User: The target is the acyl carrier protein AsbD.
Target sequence: MRREALKNAVLKIMTEKMELKNVTHLEETMRLNQDLYIDSVMMLQLIVYIEMDVKLCVPEDEVDPKAFLTVGSLLDFMEELQPLQDVNVNN
Starting nanobody: QVQLQESGGGSVQAGGSLTLSCAASGYTDGITIEGWFRQAPGKENEGVAAILVSRGLTTYADSVKGRFTISRDNAKDTVYLRMNSLKPEDTAIYYCASVVFTPPTGVQTTYWGQGTQVTVSS

Predicted starting complex, target first:
């Protein structure tokens, strides 16, 4: 999945699912907490939506806390993930 | 309905420790995030720590990292917040929250506890 598409998916999650109405665009240098006001619960909400909406497999046992520092570090983390199995492959 | 009951709040001197508990009941199927929020007078509600129940993945606010630890006893459906090295700025009402994502739609529902006061004097 291309990095720009991942960034757009994150923006959609933040605005449509997490109701961050003041967020109109994402720059990779933006800090999730200090600039976007993403708190500890919202970071885990992002993980859930990354699995549900972006269809990426988030590892069960190790997410580096540094993934949550900036938009850029979040996108770096997402680029390393494998796609979830698509259940409609065999009707 | 999910119900959340906080306990363990109180008053402590700066540098002291407290442990908050949140007993949950009424869970059904779903993906669950449990967390602690706090609200000091005149300030916005702040998410302090959270745990993704199915995975044990935890997150913390920068202001409490290294001082607070969230943990969960899955047999009791109880989440804990161990607060060490408390500072006067930690004074707030602390709320337990549970965010449940219900399959298949993924509809998110948030449940709140009643709040428990933590007061840290200098």
């Amino acid at each position: 999945m291309r990095r720009e598409a991942l960034k757009n998916a994150v923006l959609k999650i933040m605005t449509e699912k997490m109701e961050l109405k003041n967020v109109t665009h994402l720059e990779e240098t933006m800090r999730l907490n200090q600039d976007l006001y993403i708190d500890s619960v919202m970071m885990l909400q992002l993980i859930v939506y990354i699995e549900m909406d972006v269809k990426l497999c988030v590892p069960e046992d190790e997410v580096d806390p540094k993934a949550f520092l900036t938009v850029g570090s979040l996108l770096d983390f997402m680029e390393e993930l494998q796609p979830l199995q698509d259940v409609n492959v065999n009707n | 309905q999910v119900q959340l009951q906080e306990s363990g709040g109180g008053s402590v001197q700066a540098g002291g420790s407290l442990t908050l508990s949140c007993a949950a009941s009424g869970y059904t199927d779903g993906i669950t995030i449990e967390g602690w929020f706090r609200q000091a007078p005149g300030k916005e509600n702040e998410g302090v720590a959270a745990i993704l129940v199915s995975r044990g993945l935890t997150t913390y606010a920068d202001s409490v990292k290294g001082r607070f630890t969230i943990s969960r006893d899955n047999a009791k459906d109880t989440v804990y917040l161990r607060m060490n090295s408390l500072k006067p700025e930690d004074t707030a009402i602390y709320y337990c929250a549970s965010v449940v994502f219900t399959p298949p739609t993924g509809v998110q529902t948030t449940y709140w506890g009643q709040g428990t006061q933590v007061t840290v004097s200098s």
Structures and outcomes alike are computed, not measured: a model predicts each interface and scores how binding changes. Round 1 is I31S/R55F, one swap in CDR1 and one in CDR2. Does it damage the interface?

Model: Yes, binding likely suffers badly. Numbering runs straight along each chain. In the starting design, the binder's Ile31 packs against the target's Val48, while its Arg55 forms a salt bridge with the target's Glu51 and hydrogen-bonds to the backbone of Val58. With both swapped, the model finds no interface it trusts. Phe55 has no charge to offer Glu51, which may be part of the reason, but the pair can't be separated. The starting design remains the baseline.

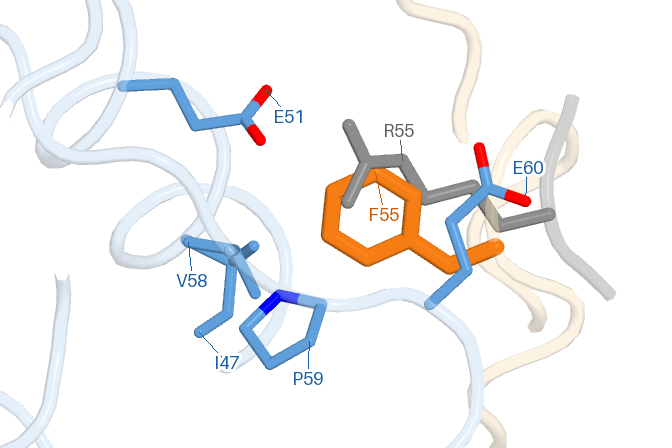
R55F, with the old side chain in gray, the new one in orange and the target's Ile47, Glu51, Val58, Pro59 and Glu60 in blue. Here and below, any dashes link polar atoms that lie close in one sampled model; only those that persist from model to model count as bonds in the text.

User: Round 2 is G35N, in CDR1. Can I order it without worrying about losing binding?

Model: No, predicted binding drops sharply. The binder's Gly35 makes only slight contact with the target's Val41, so little is lost directly. Even so, the Asn35 version yields no dependable interface. Asparagine is larger and polar, and there may be no room for it here. The baseline is unchanged.

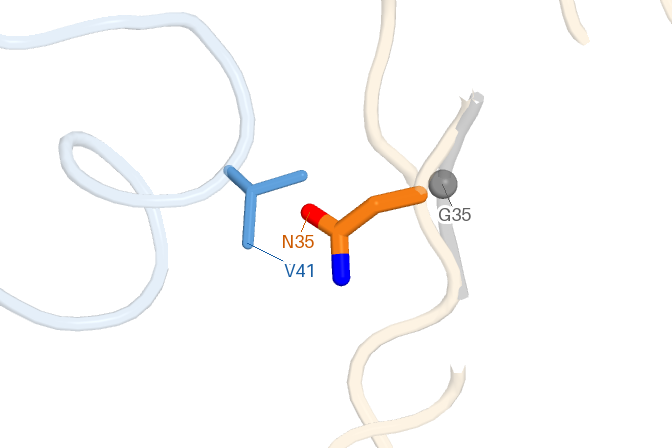
G35N laid onto the earlier design's pose, with the target's Val41.

User: Round 3 is R55Q, in CDR2. What does it do to recognition of the target?

Model: Recognition is predicted to suffer, though less drastically. Arg55 pairs its charge with the target's Glu51 and also reaches the backbone of Val58. Gln55 keeps a hydrogen bond to Glu51 but loses the salt bridge and the Val58 contact. Glutamine is polar but neutral, so the missing charge is a likely cause. Arg55 stays in the baseline.

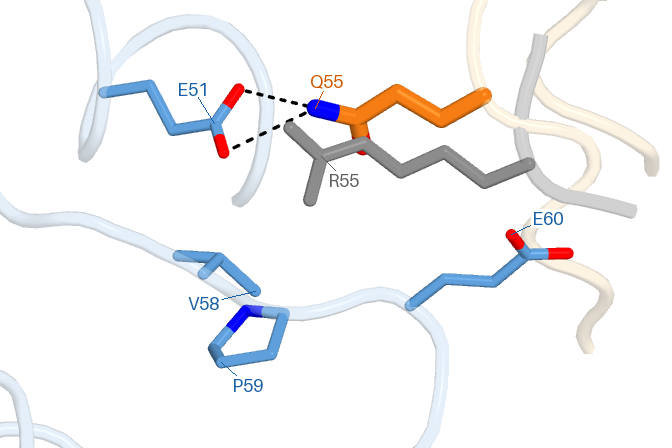
R55Q, with the target's Glu51, Val58, Pro59 and Glu60.

User: Round 4 is A50L, also in CDR2. Does this damage the interface?

Model: Yes, the model expects weaker binding. Ala50 sits against the target's Ser40, Val41 and Leu44; Leu50 keeps the last two but loses Ser40. Nearby, the binder's Leu57 drops its contact with Leu44, and Thr59 loses its hydrogen bond to the backbone of Ser40. Arg55 gains a salt bridge with the target's Glu60, which evidently doesn't compensate. Leucine's extra bulk probably disturbs its neighbours. The baseline keeps Ala50.

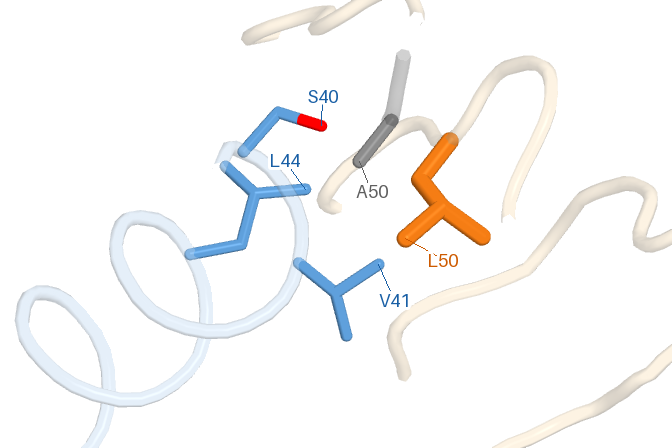
A50L, with the target's Ser40, Val41 and Leu44.

User: Round 5 is I33L, in CDR1, one greasy residue for another. Is it safe to order?

Model: No, binding likely drops. Ile33 packs on the target's Leu44 and Gln45, whereas Leu33 holds only Leu44. The two side chains are equally large and similarly greasy, so the difference is probably one of shape. Ile33 stays.

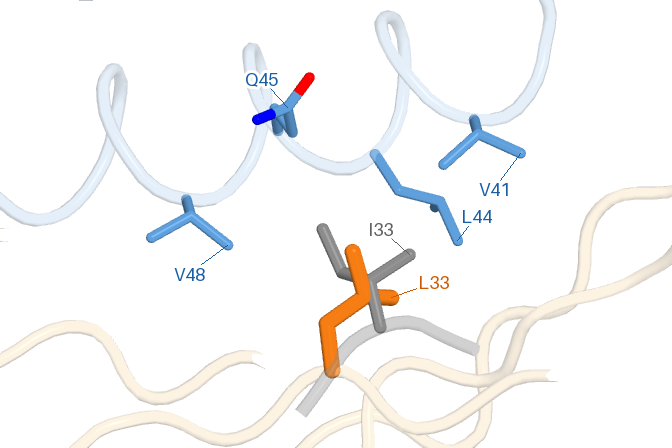
I33L, with the target's Val41, Leu44, Gln45 and Val48.

User: Round 6 is I31D/A50S, in CDR1 and CDR2. How does the pair affect recognition?

Model: Recognition is predicted to suffer. Ile31 packs on the target's Val48, but Asp31 scarcely meets it, as might be expected of a charged group beside a greasy one. Ser50 keeps Val41 and Leu44 but loses Ser40. The binder's Leu52 picks up Leu44, without rescuing the design. How much each swap contributes is unknown, and neither is carried forward.

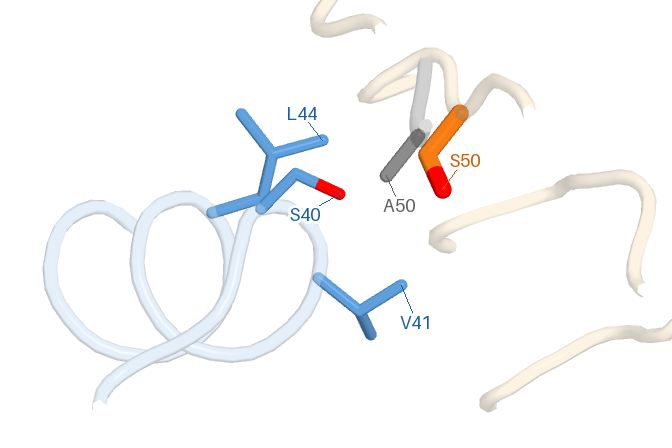
A50S, with the target's Ser40, Val41 and Leu44.

User: Round 7 is I31V/G35Y, both in CDR1. Any damage?

Model: Yes, and the predicted loss is large: the model no longer settles on a credible interface. Val31 is a mild change, still greasy but slightly smaller than the isoleucine that packs on the target's Val48. Tyr35 puts a big ring where glycine had only grazed Val41. Crowding from that ring is a plausible cause, but the pair doesn't isolate it. The baseline stands.

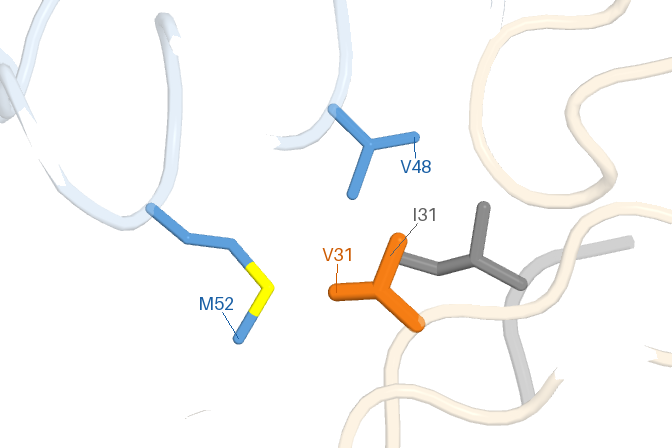
I31V, with the target's Val48 and Met52.

User: Round 8 is G35R, on its own. Can I order that one?

Model: No, predicted binding falls steeply. Once again, glycine's light touch on the target's Val41 gives way to a model with no reliable interface. Arginine is long and charged, a poor match for a tight spot beside a greasy valine, if that is what this is. Gly35 stays.

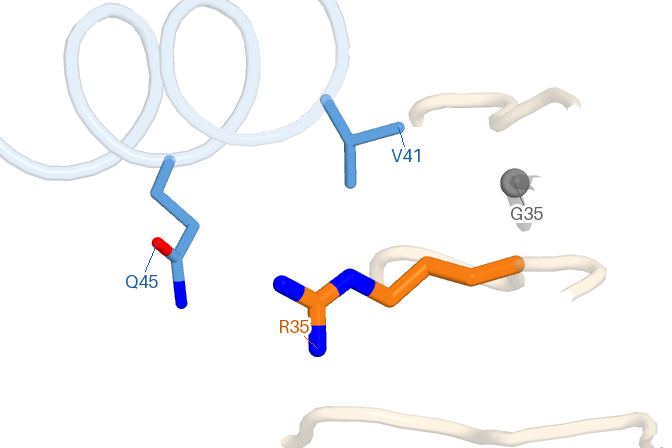
G35R, with the target's Val41 and Gln45.

User: Round 9 is G35S/G106R, in CDR1 and CDR3. What happens to recognition?

Model: Recognition looks essentially the same in the predictions. Ser35 only grazes the target's Val41, just as glycine does, perhaps because serine is small. Arg106 packs on the target's Met52, which Gly106 merely brushes, but the binder's Gln108 loses its hydrogen bond to Gln45. That gain and loss may offset each other. With no clear advantage, the pair isn't adopted.

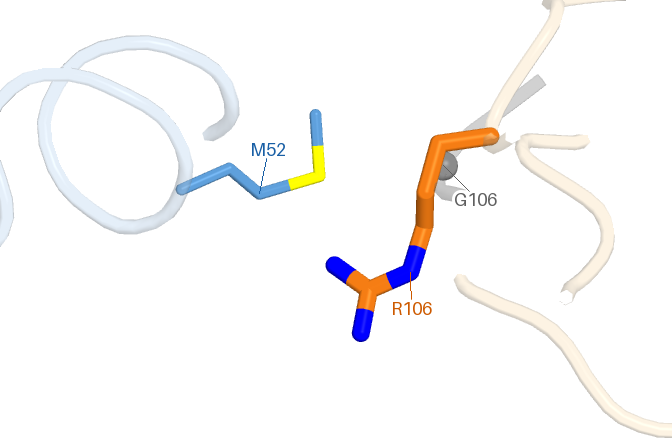
G106R, with the target's Met52.

User: Round 10 is G35E, in CDR1. Does it harm the interface?

Model: Yes, binding likely suffers. Glu35 actually packs on the target's Val41, more than Gly35 does. In exchange, the binder's Phe37 loses Val41 and Ala50 loses Leu44. The larger, charged side chain seems to displace better greasy contacts. The baseline keeps glycine.

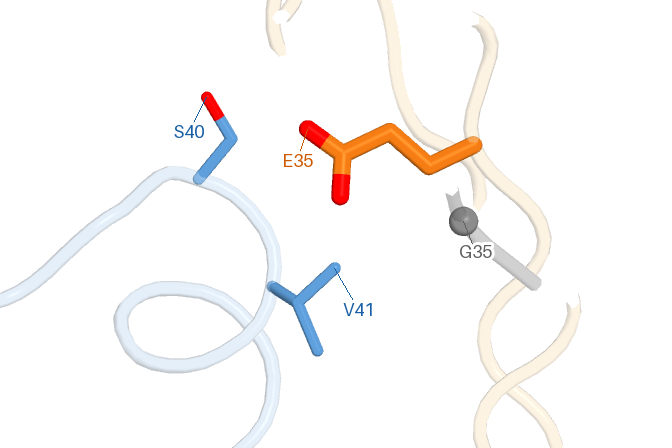
G35E, with the target's Ser40 and Val41.

User: Round 11 is L57G, in CDR2. Is it safe to order?

Model: No, a large loss of binding is predicted. Leu57 packs on the target's Leu44, Ile47 and Val63. Glycine has no side chain to fill that greasy patch, which probably explains why the model has no trustworthy interface to show. Leu57 remains in the baseline.

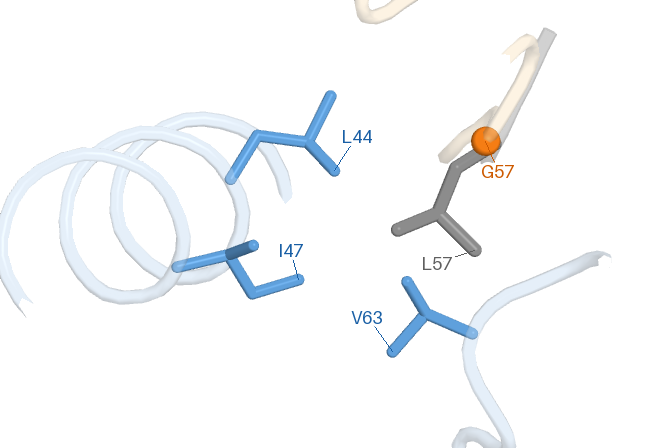
L57G, with the target's Leu44, Ile47 and Val63.

User: Round 12 is A50V/V99H, in CDR2 and CDR3. How well does the binder recognise the target now?

Model: Less well, according to the model. Val50 keeps the target's Ser40 and Leu44 but gives up Val41. His99 packs on Val41 and Gln45, which Val99 only skims, and the binder's Ile33 and Pro103 also gain contacts. Against that, Leu57 loses Leu44 and Val63. Added bulk at position 50 may be shifting CDR2, though the paired swap leaves this open. Neither change is kept.

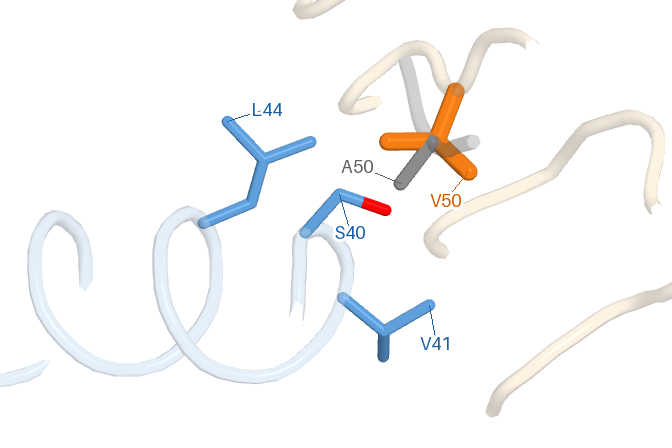
A50V, with the target's Ser40, Val41 and Leu44.

User: Round 13 is F101Y, in CDR3. Does adding a hydroxyl do damage?

Model: Yes, binding is predicted to weaken. Phe101 packs on the target's Gln45, Val48 and Tyr49. Tyr101 still packs on the latter two and hydrogen-bonds to Gln45, so the contacts alone don't explain the loss. One possibility is that a polar hydroxyl is costly in a mostly greasy setting. Phe101 stays.

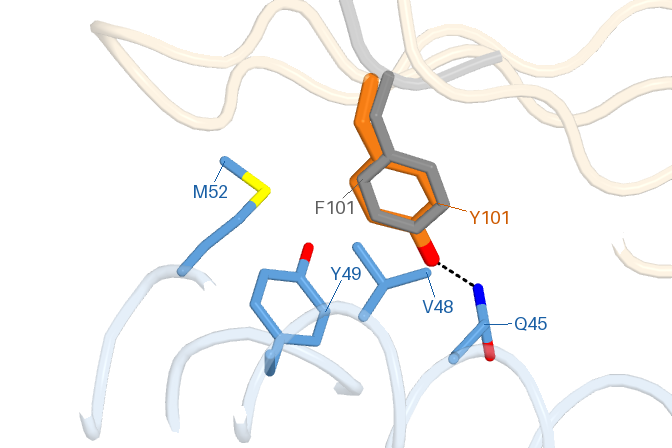
F101Y, with the target's Gln45, Val48, Tyr49 and Met52.

User: Round 14 is T59Y/F101Y, the same CDR3 swap plus one in CDR2. Can I order it?

Model: Not without worry: predicted binding drops. Thr59 hydrogen-bonds to the backbone of the target's Ser40 and packs on Ser40, Met43, Leu44 and Phe68. Tyr59 keeps all that packing but loses the hydrogen bond. Tyr101 behaves much as before, adding Met52. Since F101Y is unfavourable alone, the effect of T59Y can't be read from this result. The baseline is unchanged.

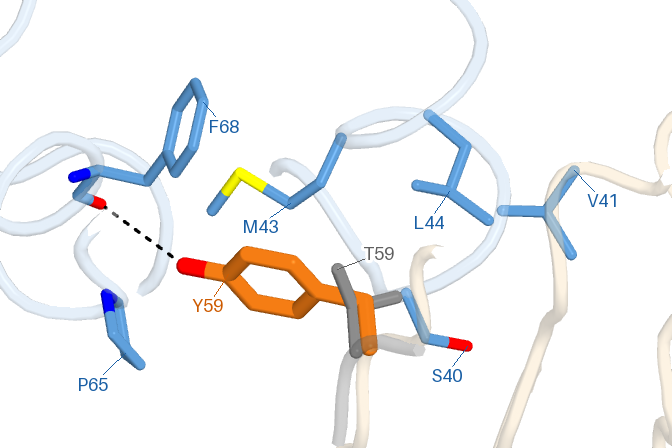
T59Y, with the target's Ser40, Val41, Met43, Leu44, Pro65 and Phe68.

User: Round 15 is I33R/I51L, in CDR1 and CDR2. What is the effect on recognition?

Model: Recognition is predicted to suffer heavily, with no convincing interface left. Ile33 packs on the target's Leu44 and Gln45, while Ile51 only grazes Leu44. Putting a charged arginine against Leu44 is the likelier problem, but the swaps weren't separated. Both isoleucines stay.

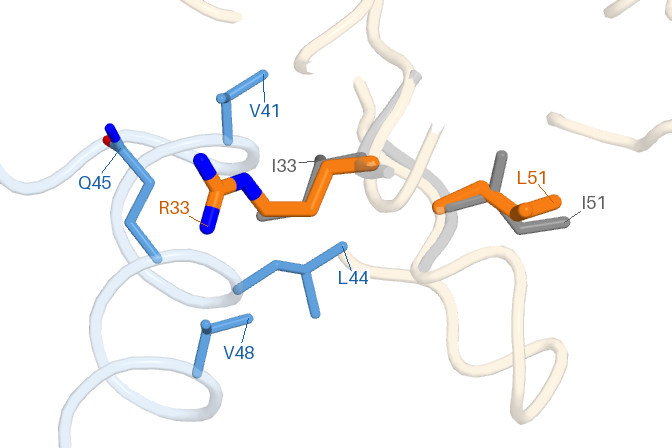
I33R/I51L laid onto the earlier design's pose, with the target's Val41, Leu44, Gln45 and Val48.

User: Round 16 is L57F, in CDR2. Does it damage the interface?

Model: No, it likely benefits binding. Leu57 touches the target's Leu44, Ile47 and Val63. Phe57 gives up Leu44 but spreads over Ile47, Val58, Glu60, Asp61, Glu62 and Val63. Arg55 also gains a hydrogen bond to the backbone of Pro59 and a salt bridge with Glu60, while Ala50 loses Leu44. The larger aromatic ring probably covers more of this loop. L57F joins the baseline.

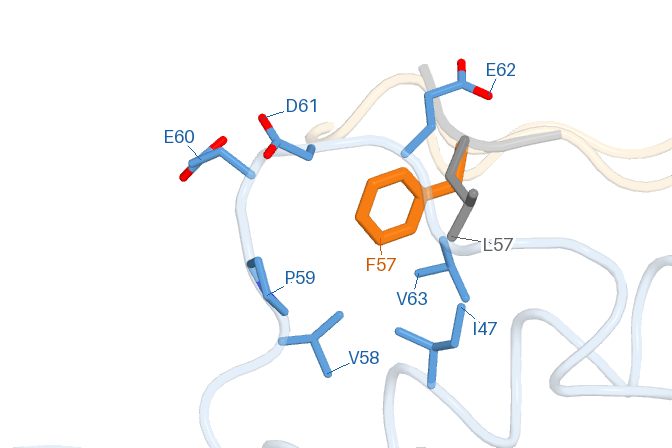
L57F, with the target's Ile47, Val58, Pro59, Glu60, Asp61, Glu62 and Val63.

User: Round 17 puts V107G/Q108D, both in CDR3, onto that baseline. Can I order it without losing binding?

Model: Yes, binding should improve, by the model's estimate. Val107 has no steady contact, and Gly107 only grazes the target's Tyr49. Asp108 keeps the hydrogen bonds to Gln45 and Tyr49 that Gln108 made. Elsewhere, the backbone of the binder's Gly106 now hydrogen-bonds to Lys17 and Val99 packs on Gln45, though Arg55 loses its salt bridge with Glu60. Glycine's flexibility may help the loop settle, but the two swaps can't be credited separately. Both are carried forward.

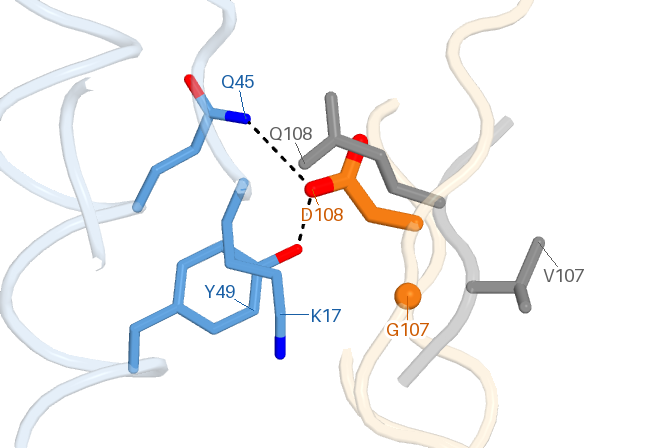
Q108D/V107G, with the target's Lys17, Gln45 and Tyr49.

User: Round 18 adds T32I/T110R, in CDR1 and CDR3. How does recognition change?

Model: Recognition is predicted to improve. Neither threonine has a steady contact with the target. Ile32 makes none either, but Arg110 hydrogen-bonds to the target's Gln45, perhaps because its side chain is longer. That is the visible gain, though it doesn't prove that T110R does all the work. Both swaps enter the baseline.

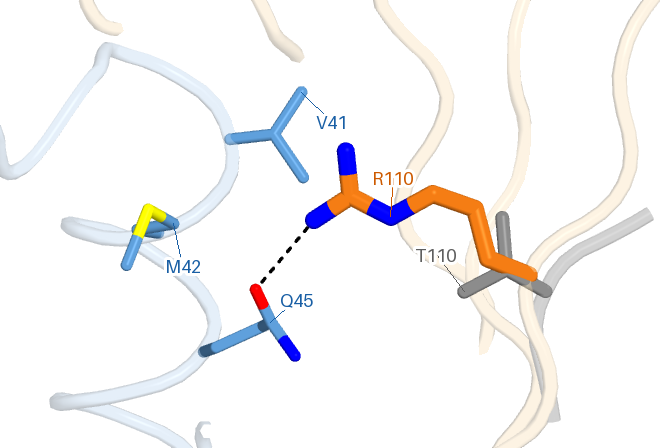
T110R, with the target's Val41, Met42 and Gln45.

User: Round 19 is F57L/F101P, in CDR2 and CDR3. Does this hurt the interface?

Model: Yes, a large loss of binding is predicted. Leu57 packs only on the target's Leu44 and Val63, far less than Phe57 covers. Pro101 has no steady contact, whereas Phe101 packs on Gln45, Val48 and Tyr49. Arg110 gains a salt bridge with Asp39, but Ile31 and Leu52 both lose Val48. Losing two aromatic rings probably costs more than the new contacts return, although the share of each is unknown. The baseline holds.

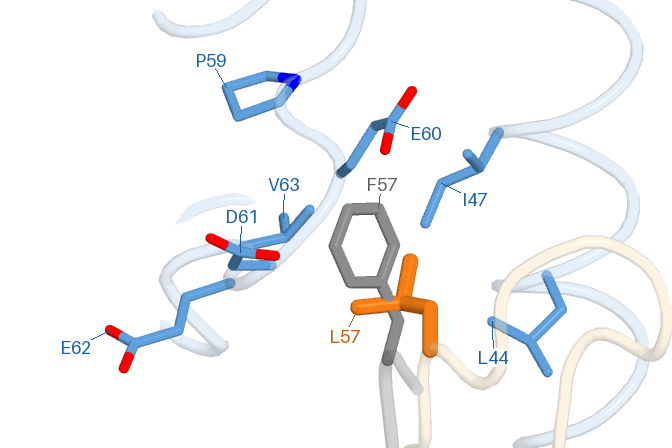
F57L, with the target's Leu44, Ile47, Pro59, Glu60, Asp61, Glu62 and Val63.

User: Which design comes out best, and what does this target want from a binder?

Model: The best is the baseline from round 18, carrying T32I, L57F, V107G, Q108D and T110R. It is predicted to bind far better than the start, with a confident modelled interface.
Final sequence: QVQLQESGGGSVQAGGSLTLSCAASGYTDGIIIEGWFRQAPGKENEGVAAILVSRGFTTYADSVKGRFTISRDNAKDTVYLRMNSLKPEDTAIYYCASVVFTPPTGGDTRYWGQGTQVTVSS

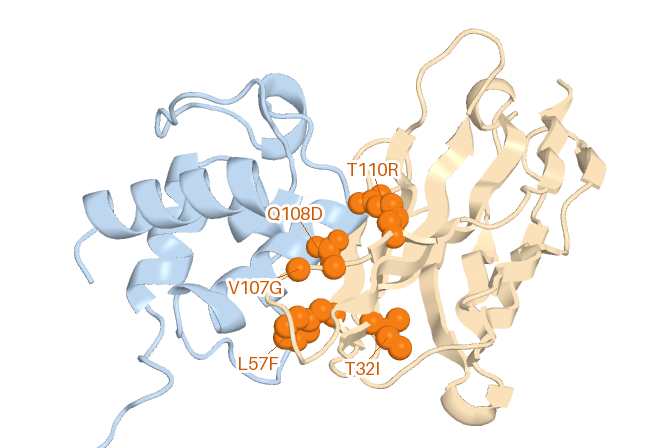
The whole final complex, with the target in pale blue, the binder in pale orange and the side chains that differ from the start as orange spheres.

The predictions favor a greasy core with well-placed polar contacts around it. Position 57 wants a broad aromatic: Phe beats Leu, and Gly fares very badly. Position 101 also favors Phe, with Tyr weaker even as a single swap. Position 33 prefers Ile to Leu, and arginine there looks risky, though it was tried only in a pair. Ile31 packs on the target's Val48, but its replacements all came in pairs, so its own importance is less certain.

At position 55, keep Arg for the target's Glu51 and the nearby loop backbone; neutral Gln is predicted to be worse. Thr59 offers a hydrogen bond to Ser40's backbone, but its swap was never isolated. Asp108 and Arg110 both reach Gln45, and each arrived with a partner, so credit for them is shared.

Avoid bulk where the binder sits close. Position 35 favors Gly: Asn, Arg and Glu all lose, while Ser appears tolerable in a pair. Position 50 favors small Ala over Leu, and the paired Ser and Val swaps give no reason to change it.